# Designing a minibinder for ribosomal protein uL22

The starting design is a 91-residue minibinder that lays its second and third helices across a helical face of its target, large ribosomal subunit protein uL22 from Petrotoga mobilis.

Target sequence: MATNTNVSRVQEDGRKVKRSVYHRMRKEKEASEPIVEARAVTKYVRISPRKARSMANSIRNKDISEALQILTFSPKKSARILYKTLMSAIANAENNFGLNAENLYVSEIMVNEGPRLKRLWPRSHGRADILQKRMSHIYITVRDKSADK

Starting design: SDLDKMSKEELEELVEEKEEEQNRAMEELKELSKKSPGDPGLIKTILRLADELNEEAKKANDVESLKEIIEIYRFFIEVLESMIEELKESQ

Backbone model:
Amino acid sequence: MATNTNVSRVQEDGRKVKRSVYHRMRKEKEASEPIVEARAVTKYVRISPRKARSMANSIRNKDISEALQILTFSPKKSARILYKTLMSAIANAENNFGLNAENLYVSEIMVNEGPRLKRLWPRSHGRADILQKRMSHIYITVRDKSADK
Amino acid sequence: SDLDKMSKEELEELVEEKEEEQNRAMEELKELSKKSPGDPGLIKTILRLADELNEEAKKANDVESLKEIIEIYRFFIEVLESMIEELKESQ
Repeated sequence: MATNTNVSRVQEDGRKVKRSVYHRMRKEKEASEPIVEARAVTKYVRISPRKARSMANSIRNKDISEALQILTFSPKKSARILYKTLMSAIANAENNFGLNAENLYVSEIMVNEGPRLKRLWPRSHGRADILQKRMSHIYITVRDKSADK
Repeated sequence: SDLDKMSKEELEELVEEKEEEQNRAMEELKELSKKSPGDPGLIKTILRLADELNEEAKKANDVESLKEIIEIYRFFIEVLESMIEELKESQ
């Protein structure tokens, strides 16, 4: 998600700062925000959004240690899928931003409905039913607890 | 489910077999992690969870809880094996 770095170019007297100064001001504002979170996405997962959201609710706002415990001890397919996405988010946090896994928690988890798979189920007399298989897109964000003030 | 056909005694034996299988995977993961100087925090968490699963298995004493713990073992062993494969590929 894009960071809101809105900086006014228009001064009180109606003058605008030079473009180079404006870009430097935006870069400085963005640089003052430490990188404290990382995200992973798994799209086109063959599980219904309802089942995925139920599992997602159980780990939202949990430390990654507790979230992994909940997912590990659940026999549900949704838990296995969320586990893999969570592990990817943790790896991104450690590898790309140097965050310590022990300080991370699940700050955001979203499940969006993806496209449906349509299958025709033949019936007599040329009629057919449409069977739809639902899919989900799963987004997990982990965040450093020390950044929450 | 293949577990629905098993007696309590057969389920108890399977739990012991899964514990041994998990312990072998845990030892392999520990040895591979020593060869990789990466951040051990996630691996430590996963190994702790494996130990917790072994402790929870000791509490399972009826058919329903035995079946549940076996399904959890099957899942968690896959987790350990996946981490082992990732470490081997990174070497």

The binder's second helix runs from target M87 and I90 past S65, L68 and Q69 to F73, and the loop before it lies beside target E94. The third helix covers target T72, F73, R80 and Y83. All structures and effects described here come from computer predictions of the complex, not from measurements. Each design makes one substitution in the incumbent, the best binder so far.

1. What does L to M at position 49 do, where the binder's second helix rests against target L68 and Q69? Computed binding goes down sharply. The model cannot place the variant reliably, so its contacts are unknown. Methionine is also hydrophobic, but its flexible, unbranched chain may fill this spot less well than leucine.

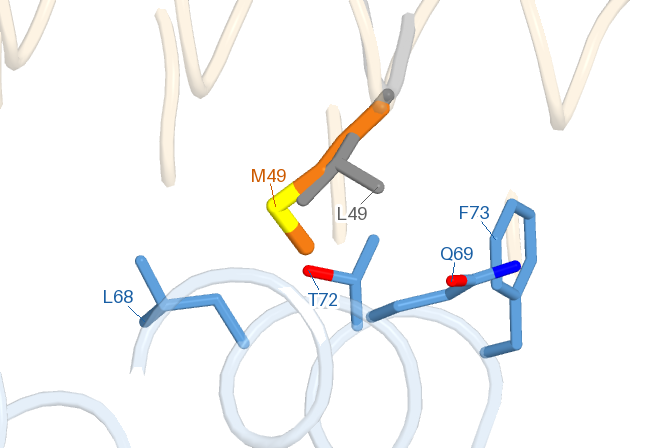
L to M at position 49 is overlaid on the incumbent's pose, with the old side chain gray, the new one orange, and target L68, Q69, T72 and F73 blue. Here and below, any dashes link polar atoms that lie close in one sampled model; some don't hold up in repeat predictions, and the text doesn't count them.

2. How does L to F at position 49 fare against the same target pair, L68 and Q69? Predicted affinity is far lower, and no dependable arrangement emerges. With both a flexible chain and a rigid ring faring poorly, the site seems to need leucine's shape as well as its hydrophobicity.

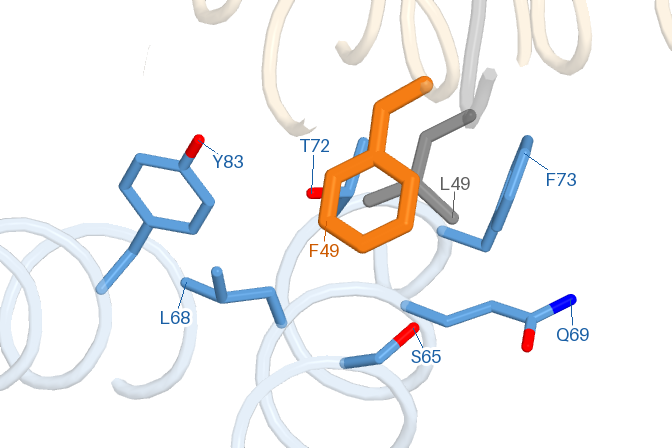
L to F at position 49 is shown with target S65, L68, Q69, T72, F73 and Y83.

3. What follows from I to Y at position 72, a third-helix residue lying against target T72 and F73? The substitution is predicted to be very damaging. The binder's placement becomes uncertain, perhaps because tyrosine's long ring needs more room than isoleucine leaves.

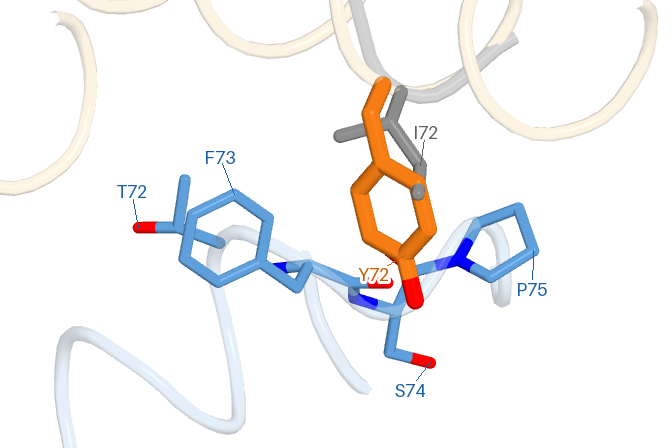
I to Y at position 72 is laid onto the incumbent's pose beside target T72, F73, S74 and P75.

4. Does L to A at position 42 matter, early in the second helix where leucine meets target M87 and I90? It is expected to hurt a great deal. There is no trustworthy model of the complex, but alanine's lone methyl group probably cannot reach this hydrophobic patch.

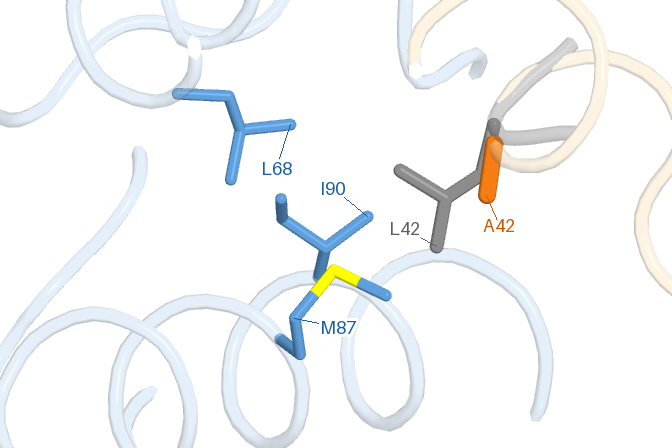
L to A at position 42 is overlaid on the incumbent's pose near target L68, M87 and I90.

5. What happens with F to V at position 75, where a ring from the third helix sits among target T72, R80 and Y83? The predicted effect is strongly negative, and the binder has no settled position. Valine likely offers too little surface to span those three side chains.

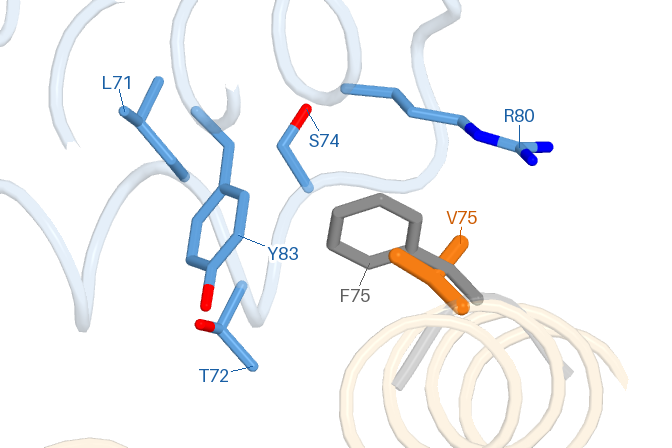
F to V at position 75 appears on the incumbent's pose with target T72, R80 and Y83.

6. Does F to I at position 75 suit the space between target T72, R80 and Y83? Computed binding drops steeply from the incumbent's, and the new contacts cannot be assigned. Isoleucine has one more carbon than valine, but presumably still lacks the reach and flat face of phenylalanine.

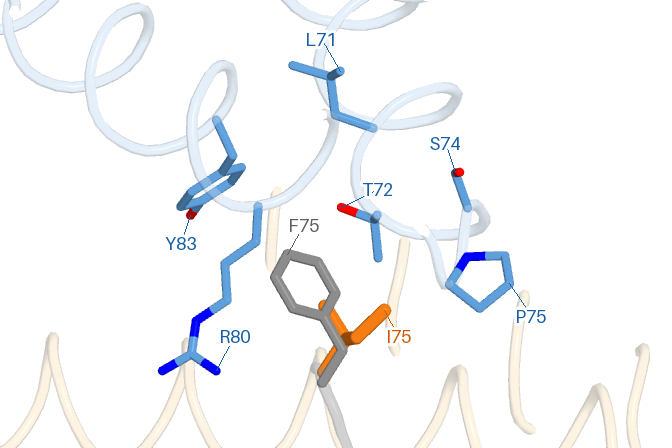
F to I at position 75 is laid onto the incumbent's pose near target T72, P75, R80 and Y83.

7. What about F to W at position 75, exchanging the ring that touches target T72, R80 and Y83 for a larger one? Predicted affinity is lower, though the loss is smaller than with valine or isoleucine. The placement is again unreliable. Together these designs suggest that an aromatic ring is useful here and that phenylalanine is the better size.

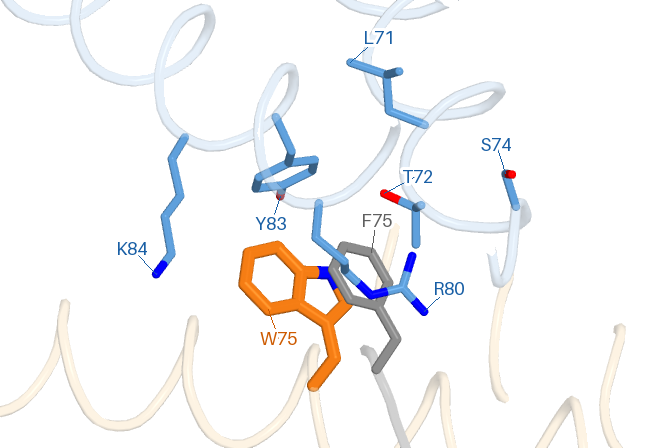
F to W at position 75 is shown among target T72, R80, Y83 and K84.

8. How does L to V at position 42 affect the design, given leucine's contact with target M87 and I90? It is predicted to be highly damaging, and the model finds no convincing fit. Valine is bulkier than alanine but may still be too short, and its branching next to the backbone is less favorable in a helix.

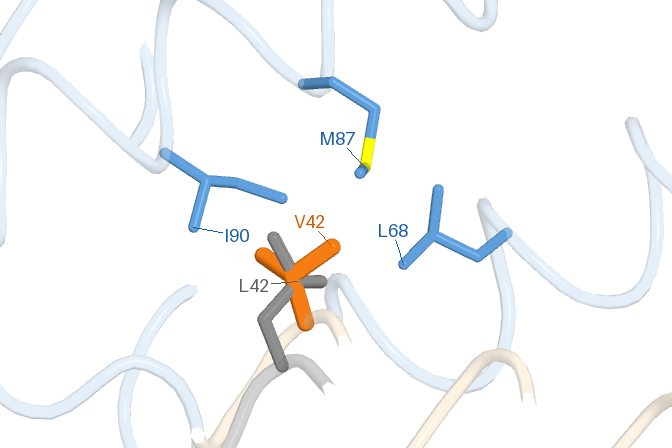
L to V at position 42 appears on the incumbent's pose beside target L68, M87 and I90.

9. What comes of L to Y at position 53, where the second helix leans on target F73? Computed binding goes down by a wide margin, leaving the geometry in doubt. Neighboring aromatic rings can stack, but tyrosine's bulk or its hydroxyl group may be hard to accommodate here.

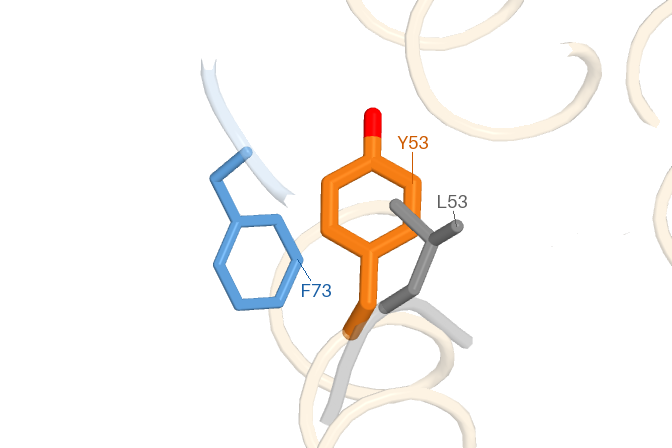
L to Y at position 53 is overlaid on the incumbent's pose next to target F73.

10. What is the effect of I to W at position 72, replacing the isoleucine against target T72 and F73? This is expected to hurt severely. No reliable complex is available to inspect, but the similar result with tyrosine points to limited room for large rings.

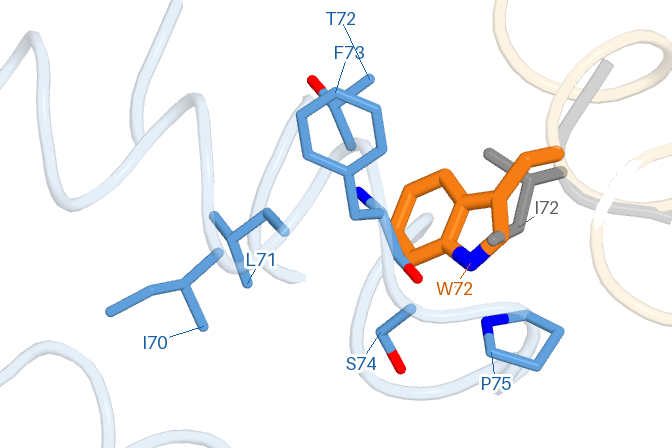
I to W at position 72 is laid onto the incumbent's pose alongside target residues I70 through P75.

11. How does L to F at position 42 compare, with a ring replacing the leucine on target M87 and I90? Predicted affinity is much lower, and where the binder sits is unclear. Two smaller side chains and now a larger one all fare poorly, which suggests a close match to leucine's size and shape.

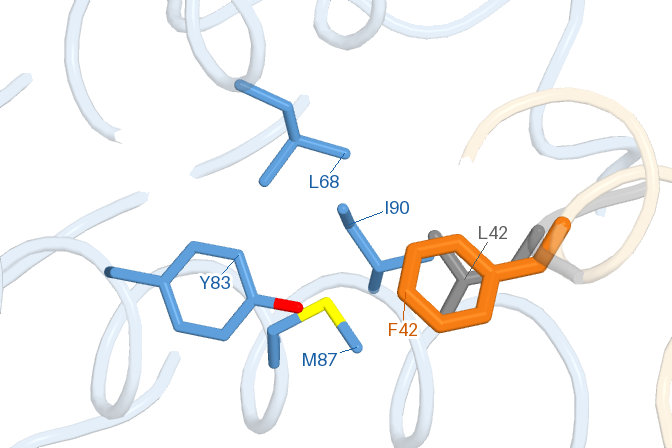
F replaces L at position 42 on the incumbent's pose, near target L68, Y83, M87 and I90.

12. What does D to K at position 39 do in the binder's loop, where aspartate touches the similarly charged target E94? The predicted effect is strongly positive, and this design becomes the incumbent. K39 still lies against E94 and forms a hydrogen bond to target N95, while binder K44 gains a salt bridge to target E102. Relief of repulsion between the two acidic residues is a likely cause.

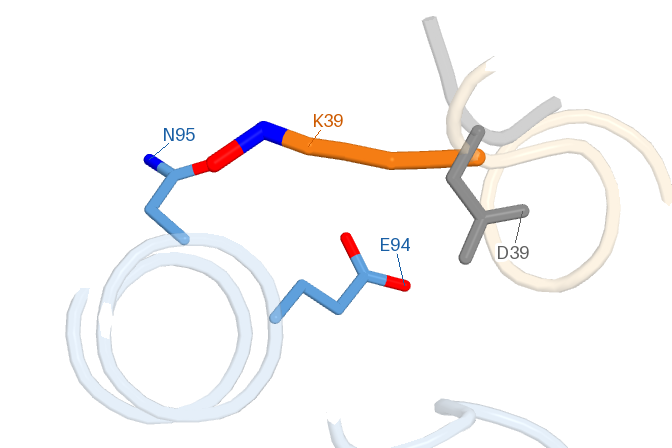
D to K at position 39 is shown with target E94 and N95.

13. With K39 in place, how does F to M at position 76 fare, where the third helix contacts target T72? It is predicted to be tolerated, with little change, and the incumbent keeps F76. Methionine rests on the same threonine, so this contact apparently does not require a ring.

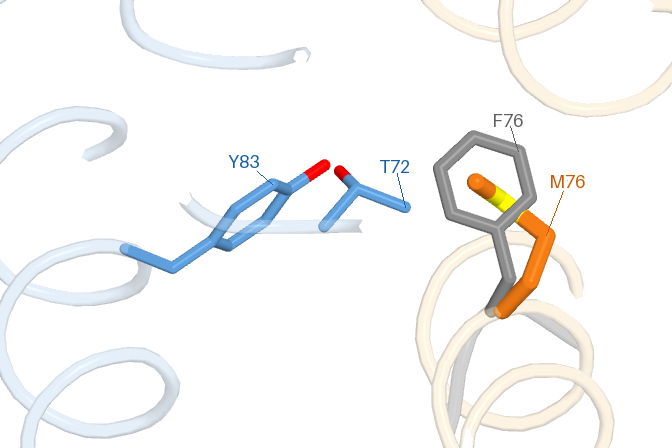
F to M at position 76 is drawn beside target T72 and Y83.

14. What happens when I to Q at position 72 puts a polar group where isoleucine meets target T72 and F73? Computed binding goes down, so I72 stays. Glutamine only grazes target T72, F73, S74 and R80. Binder E71 gains a salt bridge to target R80, but binder K44 loses its bridge to target E102. The loss of snug hydrophobic packing probably contributes to the decline.

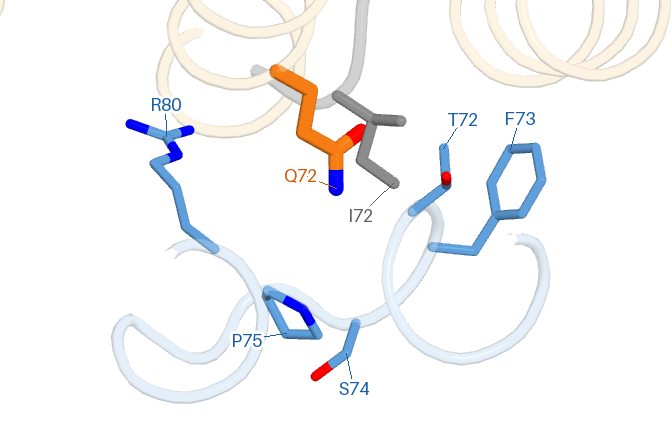
I to Q at position 72 is shown with target T72, F73, S74, P75 and R80.

15. What follows from K to F at position 39, given that lysine touches target E94 and hydrogen bonds to target N95? Predicted affinity is higher, making this the new incumbent. F39 lies against target A91 and E94, and the backbone of binder G41 gains a hydrogen bond to E94, although binder E52 loses contact with target F73. A positive charge at position 39 thus seems unnecessary, and the ring may seat the loop better.

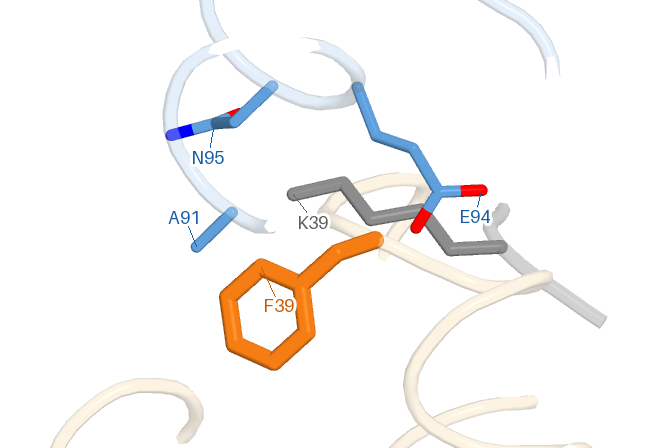
K to F at position 39 appears beside target A91, E94 and N95.

16. How does T to I at position 45 play out, where threonine on the second helix sits against target S65? It is predicted to be advantageous and is carried forward with F39. I45 contacts target A101 and E102, while binder F39 loses its contact with target A91. The larger, nonpolar side chain may help by reaching a neighboring target helix.

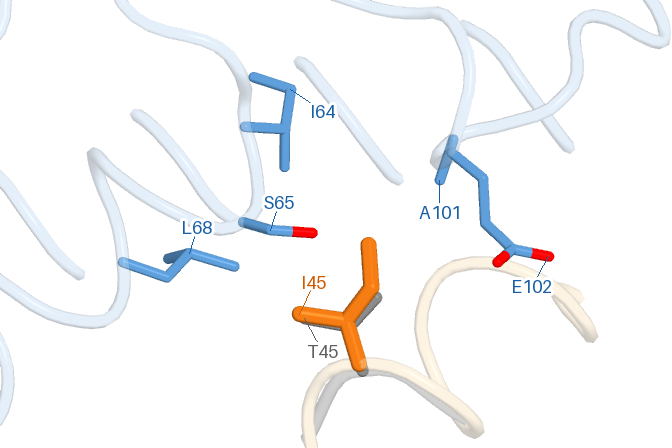
T to I at position 45 is shown among target I64, S65, L68, A101 and E102.

17. What does F to N at position 39 change, now that the ring rests on target E94 alone? Computed binding holds about level, and the incumbent retains F39. Asparagine touches target A91 and hydrogen bonds to target E94 and N95, while binder K44 adds packing against target E102. These interactions plausibly make up for the missing ring. Since asparagine resembles an uncharged aspartate, the result also supports charge as the drawback of the original D39.

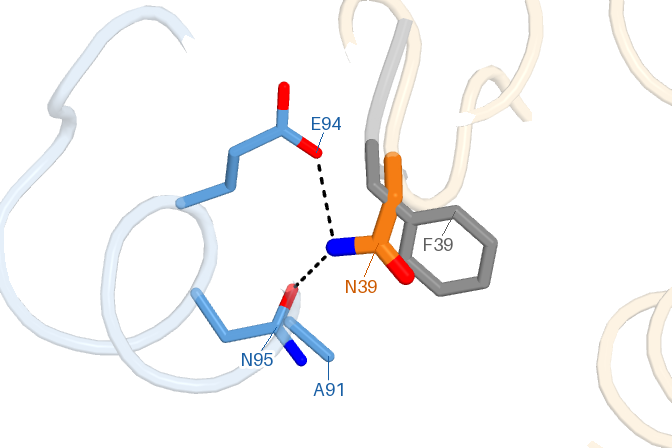
F to N at position 39 is drawn with target A91, E94 and N95.

18. Does L to V at position 53 make a difference, shortening the side chain that meets target F73? Predicted affinity is essentially unchanged, so L53 stays. Valine keeps the contact with F73, and binder I45 picks up one with target I64. This site seems to accept a smaller aliphatic residue more readily than tyrosine, although the two are tested in different incumbents.

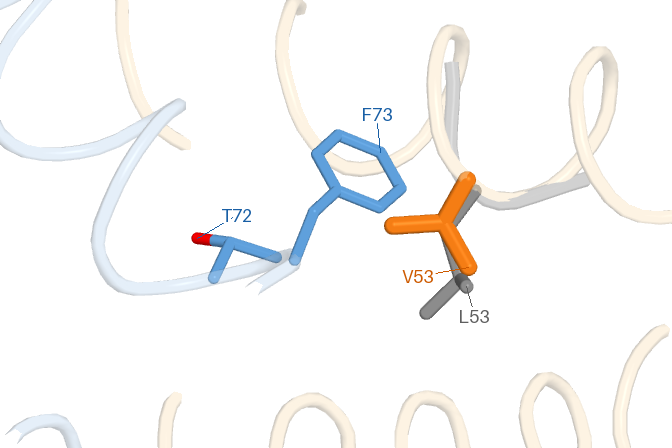
L to V at position 53 is shown next to target T72 and F73.

The best design overall is design 16, whose predicted affinity is far higher than that of the start. It differs by D to F at position 39 and T to I at position 45, and its interface is modelled with confidence.

Final design: SDLDKMSKEELEELVEEKEEEQNRAMEELKELSKKSPGFPGLIKIILRLADELNEEAKKANDVESLKEIIEIYRFFIEVLESMIEELKESQ

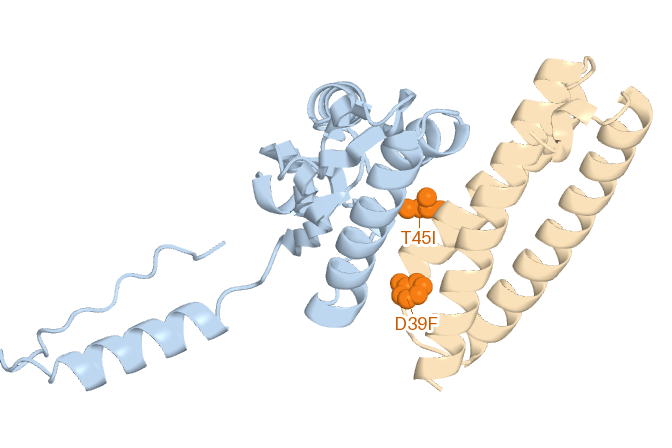
The whole final complex shows the target in pale blue and the binder in pale orange, with the substituted side chains F39 and I45 as orange spheres.

The predictions favor a binder with a closely fitted hydrophobic face: L42 on target M87 and I90, L49 on target L68 and Q69, I72 on target F73, and F75 against target R80 and Y83. Every replacement tried at these positions lowers computed binding, even when it is hydrophobic too. Polar contacts surround this face in the final model. Binder K44 and R48 form salt bridges with target E102, binder E52 hydrogen bonds to target Q69, and the backbone of binder G41 and L42 hydrogen bonds to target E94.

Elsewhere the predictions allow more choice. Binder position 39, beside target E94, does best with an uncharged residue, either phenylalanine or asparagine, followed by lysine and distantly by aspartate. Position 45 favors isoleucine over threonine, position 53 accepts leucine or valine, and position 76 accepts phenylalanine or methionine. The predictions argue against a negative charge at position 39, departures from leucine at 42 and 49, tyrosine at 53, large rings or glutamine at 72, and either shrinking or enlarging the phenylalanine at 75.